Designing a minibinder against interleukin-18

The surface of interleukin-18 that this binder covers is a patch of strands and loops, with nonpolar side chains in the middle and charged ones around the rim, including the acidic end of the chain. The binder has 65 residues and meets the patch with its first helix, the following loop and its third helix. All structures here are computed, and every statement about binding is inferred from them rather than measured.

Target sequence: GYFGKLESKLSVIRNLNDQVLFIDQGNRPLFEDMTDSDSRDNAPRTIFIISMYKDSQPRGMAVTISVKSEKISTLSSENKIISFKEMNPPDNIKDTKSDIIFFQRSVPGHDNKMQFESSSYEGYFLASEKERDLFKLILKKEDELGDRSIMFTVQNED

Starting binder: DEEKRAEFFERASRIFPPSFLEWLEENEDLVEEKVGKPIEDLDLSDLVELYIIYWKAARARRRRR

Predicted complex (target, then binder):
């Protein structure tokens, strides 16, 4: 395959407002204010499996992002809509672009802050966006330099 | 059977820390009773659920110094 799975890590993901990424009962990816204790108490919905893939072309670190609700689901950018599809992170991905592959990169000048660009939609990044009373994970076209909404911290669990 | 067990632990080691895998082996009978299948047949979903149990148990022991 074009992408070959290397290793995975269990991670807690936060936006730059320190809100914790999780999936709700309907498997929607949302952000919410949680203490470290709250985040741990809401596991596994707050623990993401970030799987790294060897990429035949140098485009950044290719990853998939998965989570457990009843079963394992993997984040997809299909049709520019962020959703979790019920599937394990695959061992190999044959296509040069994939709805489940994101390129993880450090924000320039900030090694501890990460951006995730869709492999299917160049220039589109994972972002947090407030809609009414909810903070959602969406796919957003980068439109300004230093956009904080597309930046995250990734805390690896040991 | 030995081959399946070795393949299971190899795959699991790519995601889960050695301390969890050691706990899994030490508690194999309880795990199999709880999940209802042999350890080598556990899938990723099963392992994540067990990892959370392991992690909470390890943390509780540290608090009881």
């Amino acid at each position: 395959g074009y992408f070959g799975k290397l290793e995975s890590k269990l991670s807690v993901i936060r936006n730059l407002n320190d809100q914790v990424l999780f999936i709700d009962q309907g498997n929607r990816p949302l952000f919410e204010d949680m203490t470290d204790s709250d985040s741990r108490d809401n596991a596994p919905r707050t623990i993401f499996i970030i799987s790294m893939y060897k990429d035949s072309q140098p485009r950044g670190m290719a990853v998939t992002i998965s989570v457990k609700s009843e079963k394992i689901s993997t984040l997809s950018s299909e049709n520019k809509i962020i959703s979790f599809k019920e599937m394990n992170p695959p061992d190999n991905i044959k296509d040069t672009k994939s709805d489940i592959i994101f390129f993880q990169r450090s924000v320039p000048g900030h090694d501890n802050k990460m951006q995730f660009e869709s492999s299917s939609y160049e220039g589109y990044f994972l972002a947090s966006e407030k809609e009414r009373d909810l903070f959602k994970l969406i796919l957003k076209k980068e439109d300004e330099l230093g956009d904080r909404s597309i930046m995250f911290t990734v805390q690896n669990e040991d | 059977d030995e081959e399946k067990r070795a393949e299971f632990f190899e795959r699991a080691s790519r995601i889960f820390p050695p301390s969890f895998l050691e706990w899994l082996e030490e508690n194999e009978d309880l795990v199999e009773e709880k999940v209802g299948k042999p350890i080598e047949d556990l899938d990723l979903s099963d392992l994540v659920e067990l990892y959370i149990i392991y992690w909470k148990a390890a943390r509780a022991r540290r608090r009881r110094r």

At the start, binder Leu44 nestles among target Ile49, Ile72 and Pro89, while binder Phe16 and Tyr51 lie against target Leu10. Binder Ser45, Val48 and Glu49 surround target Lys68, and binder Trp55, Arg59 and Arg63 lie near target Arg40. Mutations always refer to the binder. Each variant is built on and compared with the template, the best design so far, which is initially the starting binder.

Ile15Phe + Leu44Arg is predicted to bind worse than the template. Binder Ile15, in the first helix, originally touches target Ser8, and Leu44, in the third, occupies a nonpolar site. The variant cannot be placed reliably, so its contacts are unknown. Burying arginine's charge is a plausible cost, although the bulkier phenylalanine could also contribute.

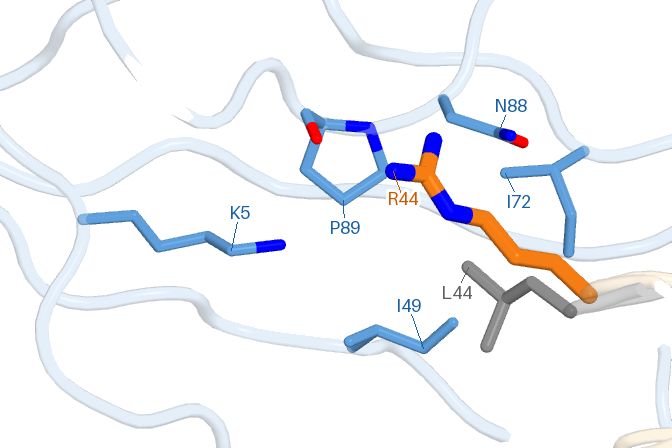
Leu44Arg, overlaid on the template's pose near target Ile49, Ile72 and Pro89, with the old side chain gray, the new one orange and target residues blue. The close-ups each come from a single predicted structure, whose polar contacts are dashed; the description keeps to bonds found in a majority of the models.

Leu44Met + Val48Ile also underperforms in silico and has no trustworthy pose. Both mutations keep nonpolar character, so the problem may be shape: methionine is longer and more flexible than leucine, and isoleucine adds a carbon where binder Val48 meets target Lys68. Their effects cannot be separated.

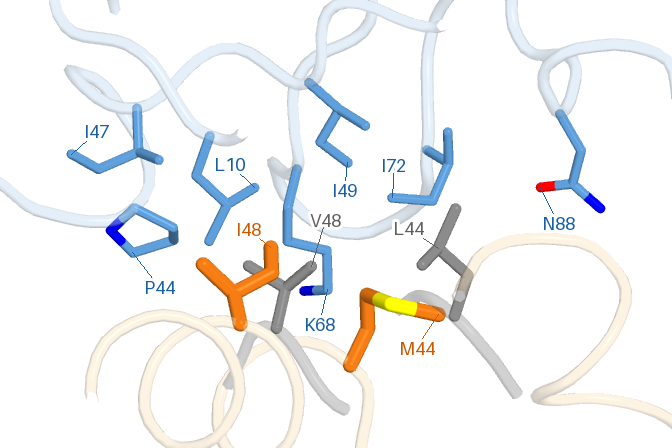
Leu44Met + Val48Ile among target Ile49, Lys68 and Ile72.

Trp55Arg is predicted to bind far better and becomes the template. The tryptophan, in the third helix, rests against target Arg40, whereas the arginine forms a salt bridge with target Glu157. A long, positive side chain seems to suit this spot because it can reach the target's acidic tail.

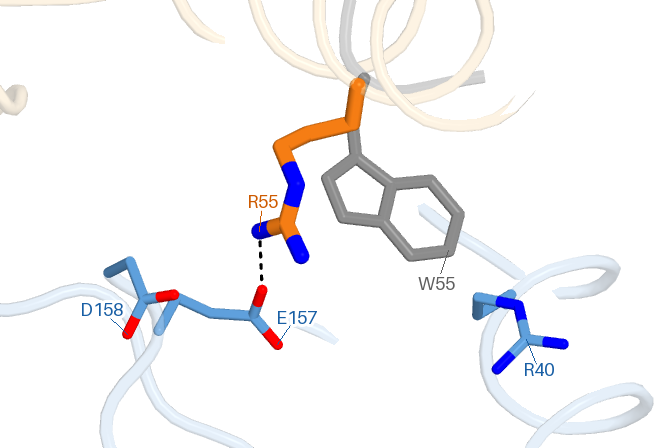
Trp55Arg with target Arg40, Glu157 and Asp158.

Pro17Arg + Ser45Ala + Arg55Lys outperforms that template in silico and replaces it. In the binder's loop, Arg17 keeps proline's contact with target Asp158 and adds a hydrogen bond to its backbone. Lys55 bonds to the same residue's backbone, giving up the bridge to target Glu157. Binder Ala45 loses serine's hydrogen bonds to target Lys68 and the Glu70 backbone, and sits against target Lys68 and Ile72. Extra positive charge near the tail may help, as may alanine's preference for helices, but no single mutation can take the credit.

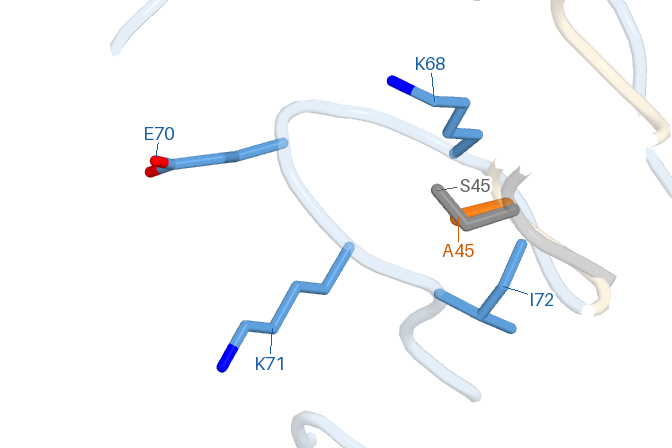
Ser45Ala beside target Lys68, Glu70 and Ile72.

With Arg17Lys, predicted binding is worse. The lysine only grazes target Asp158, and the backbone hydrogen bond disappears. Since the charge is unchanged, arginine's reach and its broad, hydrogen-bonding tip probably matter here.

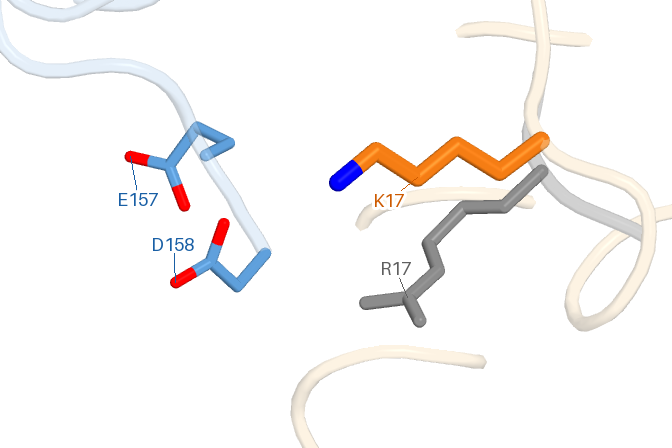
Arg17Lys near target Glu157 and Asp158.

Arg14Gln + Leu44Glu underperforms by a wide margin in silico, with no dependable placement on the target. Binder Arg14 bonds to target Ser8 backbone to backbone, which glutamine could in principle also do. The likelier culprit is therefore glutamate, whose charge would be costly to bury in the nonpolar site that Leu44 fills, though the pair leaves this unproven.

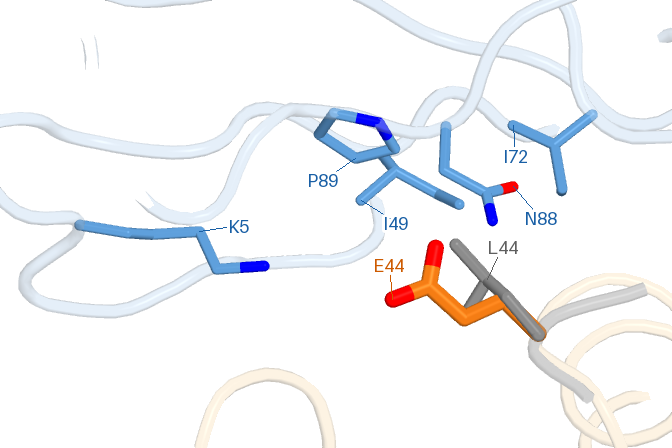
Leu44Glu facing target Ile49, Ile72 and Pro89.

Glu49Tyr is predicted to bind about as well as the template, which is retained. Binder Glu49 by now forms a salt bridge with target Lys68, a residue the tyrosine scarcely reaches. Meanwhile binder Ala12 and Arg14 gain contacts with target Phe3 and Glu7, respectively. These may offset the loss, and the bridge appears dispensable in this setting.

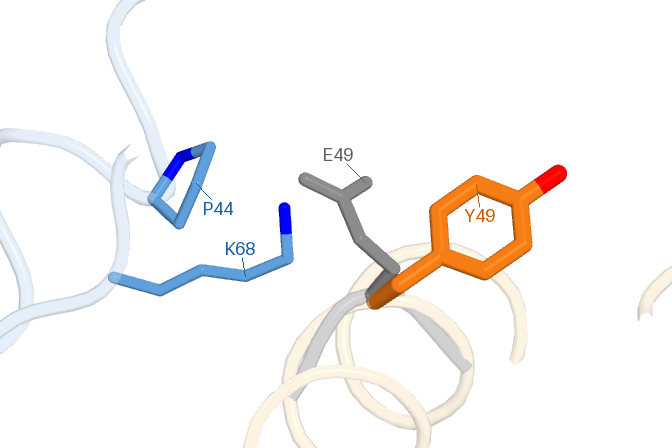
Glu49Tyr with target Pro44 and Lys68.

Ala45Val is predicted to bind far worse, and its pose is uncertain. Binder Ala45 holds only a methyl group against target Lys68 and Ile72. Valine branches right next to the helix backbone and may simply not fit.

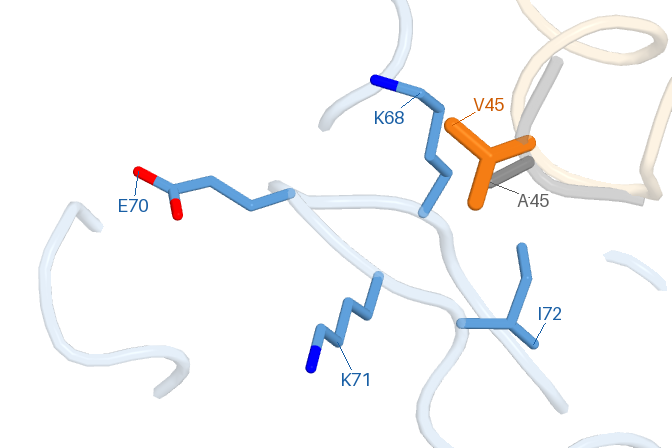
Ala45Val next to target Lys68, Glu70 and Ile72.

Ala45Leu likewise underperforms heavily in silico, again without a reliable pose. Leucine branches farther out and is comfortable in helices, so size is the simplest explanation for both results. The gap beside target Lys68 and Ile72 seems to admit serine or alanine but little more.

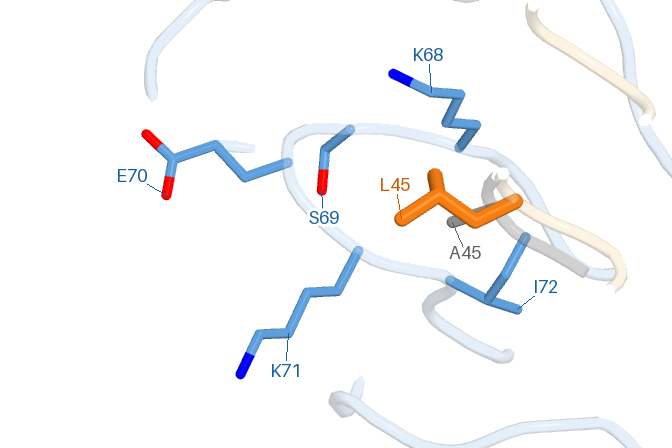
Ala45Leu alongside target Lys68, Ser69, Glu70 and Ile72.

For Ile15Met, the prediction is worse binding. Methionine keeps the contact with target Ser8 and extends to target Leu10 and Ile49, while binder Ile52 gains a contact with target Ile47. These contacts do not explain the result, a reminder that touching more of the target need not improve a design.

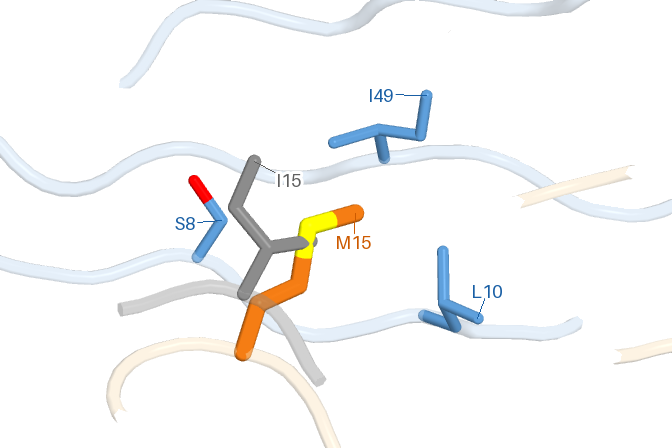
Ile15Met with target Ser8, Leu10 and Ile49.

Arg59Trp underperforms the template in silico. Binder Arg59, late in the third helix, lies against target Arg40 despite their like charges. Tryptophan keeps that contact and removes the apparent repulsion, so the local contacts leave the loss unexplained. Perhaps the binder's positive charge is useful with the acidic tail nearby.

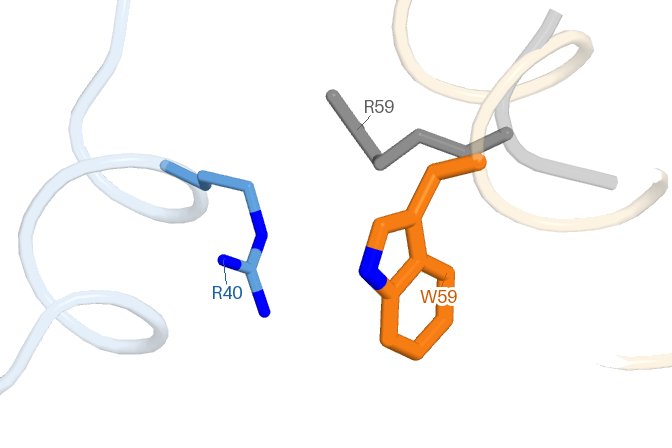
Arg59Trp beside target Arg40.

Val48Ala + Tyr51Trp is predicted to bind far worse and yields no credible pose. In the template, binder Val48 meets target Lys68 and binder Tyr51 covers target Leu10. Shrinking the first could leave a cavity and enlarging the second could cause a clash, and either might account for the drop.

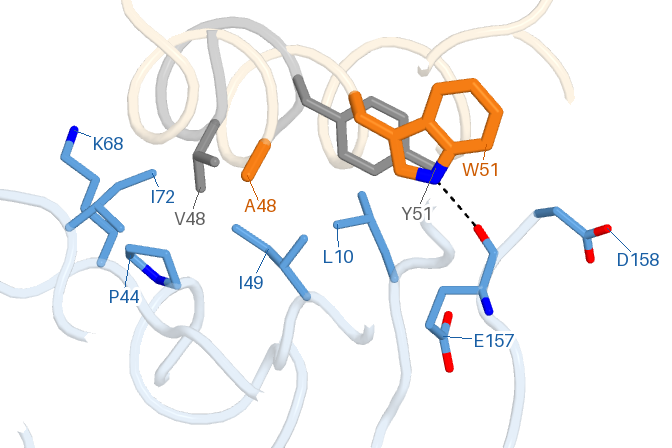
Val48Ala + Tyr51Trp near target Leu10, Pro44 and Lys68.

Glu49Met + Ile52Ser falls far below the template in silico, and where it would sit is unclear. Methionine cannot form the salt bridge with target Lys68, and serine replaces a nonpolar side chain lying against target Ala43 and Pro44. Because Glu49Tyr tolerates losing the bridge, suspicion leans toward the serine, although it is not tested alone.

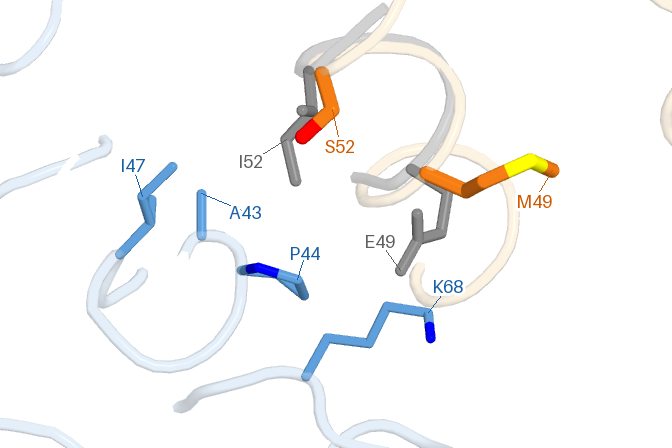
Glu49Met + Ile52Ser, superimposed on the template's pose, with target Ala43, Pro44 and Lys68.

Glu49Asp + Ile52Val is predicted to bind better and is carried forward as the template. Binder Asp49 preserves the salt bridge with target Lys68, and binder Val52 still touches target Ala43 and Pro44. Each side chain keeps its chemistry while losing one carbon. The fit may be snugger, but the unchanged partners reveal neither why the variant improves nor which mutation is responsible.

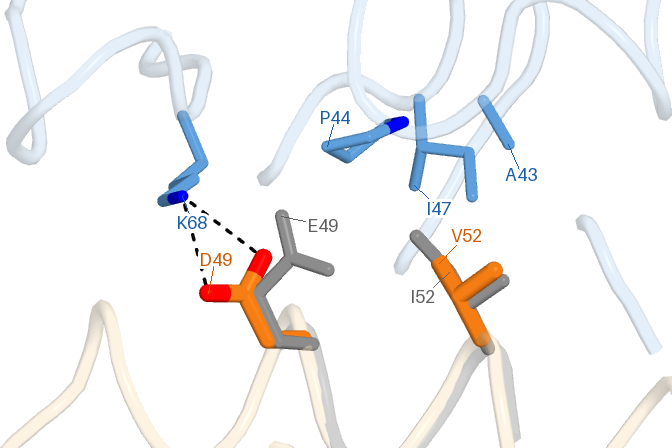
Glu49Asp + Ile52Val with target Ala43, Pro44 and Lys68.

Leu44Trp underperforms sharply in silico and cannot be positioned with confidence. Here position 44 changes alone, and the replacement is still hydrophobic. The site between target Ile49, Ile72 and Pro89 is probably too small for tryptophan's rigid double ring.

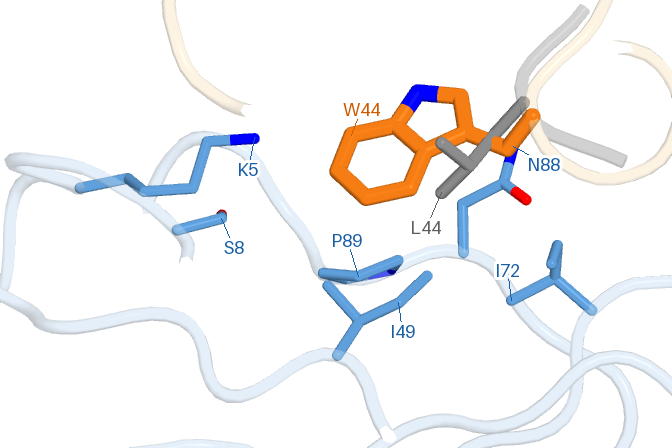
Leu44Trp amid target Ile49, Ile72 and Pro89.

Phe16Tyr + Asp49Ile is predicted to bind far worse, with an unresolved pose. Tyrosine adds a hydroxyl to the loop residue that contacts target Leu10, possibly burying it without a partner. Isoleucine removes the charge that pairs with target Lys68. Either or both could be at fault.

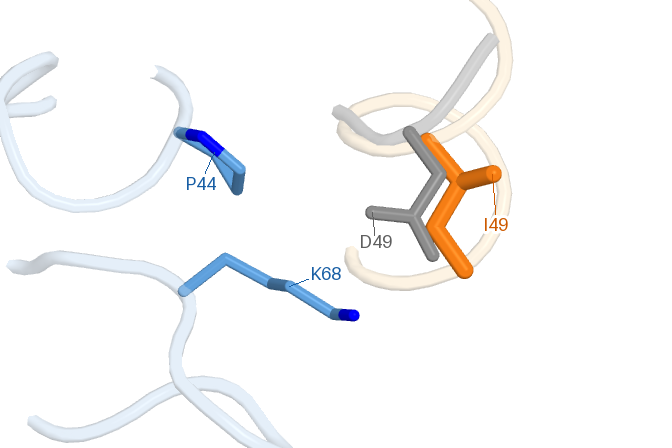
Asp49Ile, laid onto the template's pose, near target Pro44 and Lys68.

Ile15Asn + Asp49Tyr also greatly underperforms in silico. Binder Asn15 stays against target Ser8 and gains a hydrogen bond to it, while binder Tyr49 loses the salt bridge and hardly meets target Lys68. Tyrosine is neutral at this position in an earlier template, which suggests that losing the nonpolar isoleucine costs more than the new bond repays. The bridge could, however, matter more in the current template.

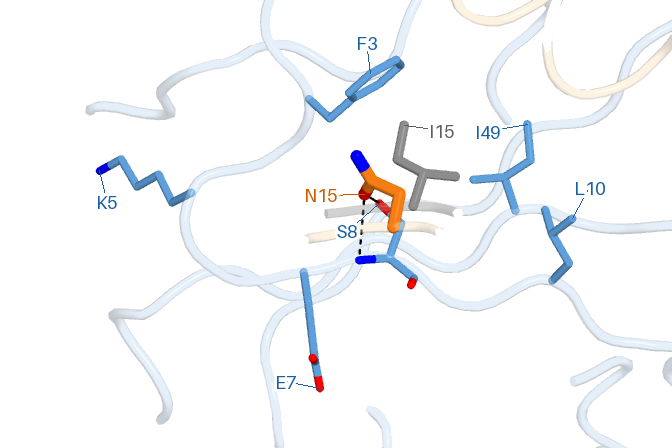
Ile15Asn with target Ser8, Leu10 and Ile49.

The best design overall is the template made by Glu49Asp + Ile52Val. Relative to the start it carries Pro17Arg + Ser45Ala + Glu49Asp + Ile52Val + Trp55Lys, and it is predicted to bind far better, with a confidently modelled interface. In this model binder Arg17 forms a salt bridge with target Asp158, binder Val48 also touches target Pro44, and binder Lys55 no longer shows a direct contact.

Final binder: DEEKRAEFFERASRIFRPSFLEWLEENEDLVEEKVGKPIEDLDLADLVDLYVIYKKAARARRRRR

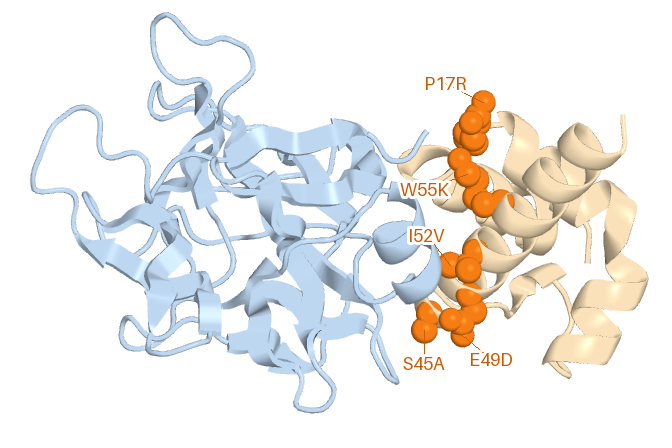
The final complex, with the target pale blue, the binder pale orange and side chains that differ from the start shown as orange spheres.

For this target, the predictions favor a closely fitted nonpolar center. That means binder Leu44 among target Ile49, Ile72 and Pro89, a small residue such as Ala45 beside target Lys68 and Ile72, and compact Val48 and Val52 around target Pro44. Binder Phe16 and Tyr51 cover target Leu10, and binder Ile15 meets target Ser8. Several of these positions change only in combination, so their individual preferences are tentative.

Around the rim, the predictions favor complementary charge: arginine at binder position 17 and arginine or lysine at 55 toward the acidic tail, and aspartate at 49, paired with Val52, opposite target Lys68. Binder Arg59 fares better than tryptophan despite neighboring target Arg40. They argue against bulk at positions 44 and 45 and, less directly, against charge at 44 and polar side chains at 15 and 52.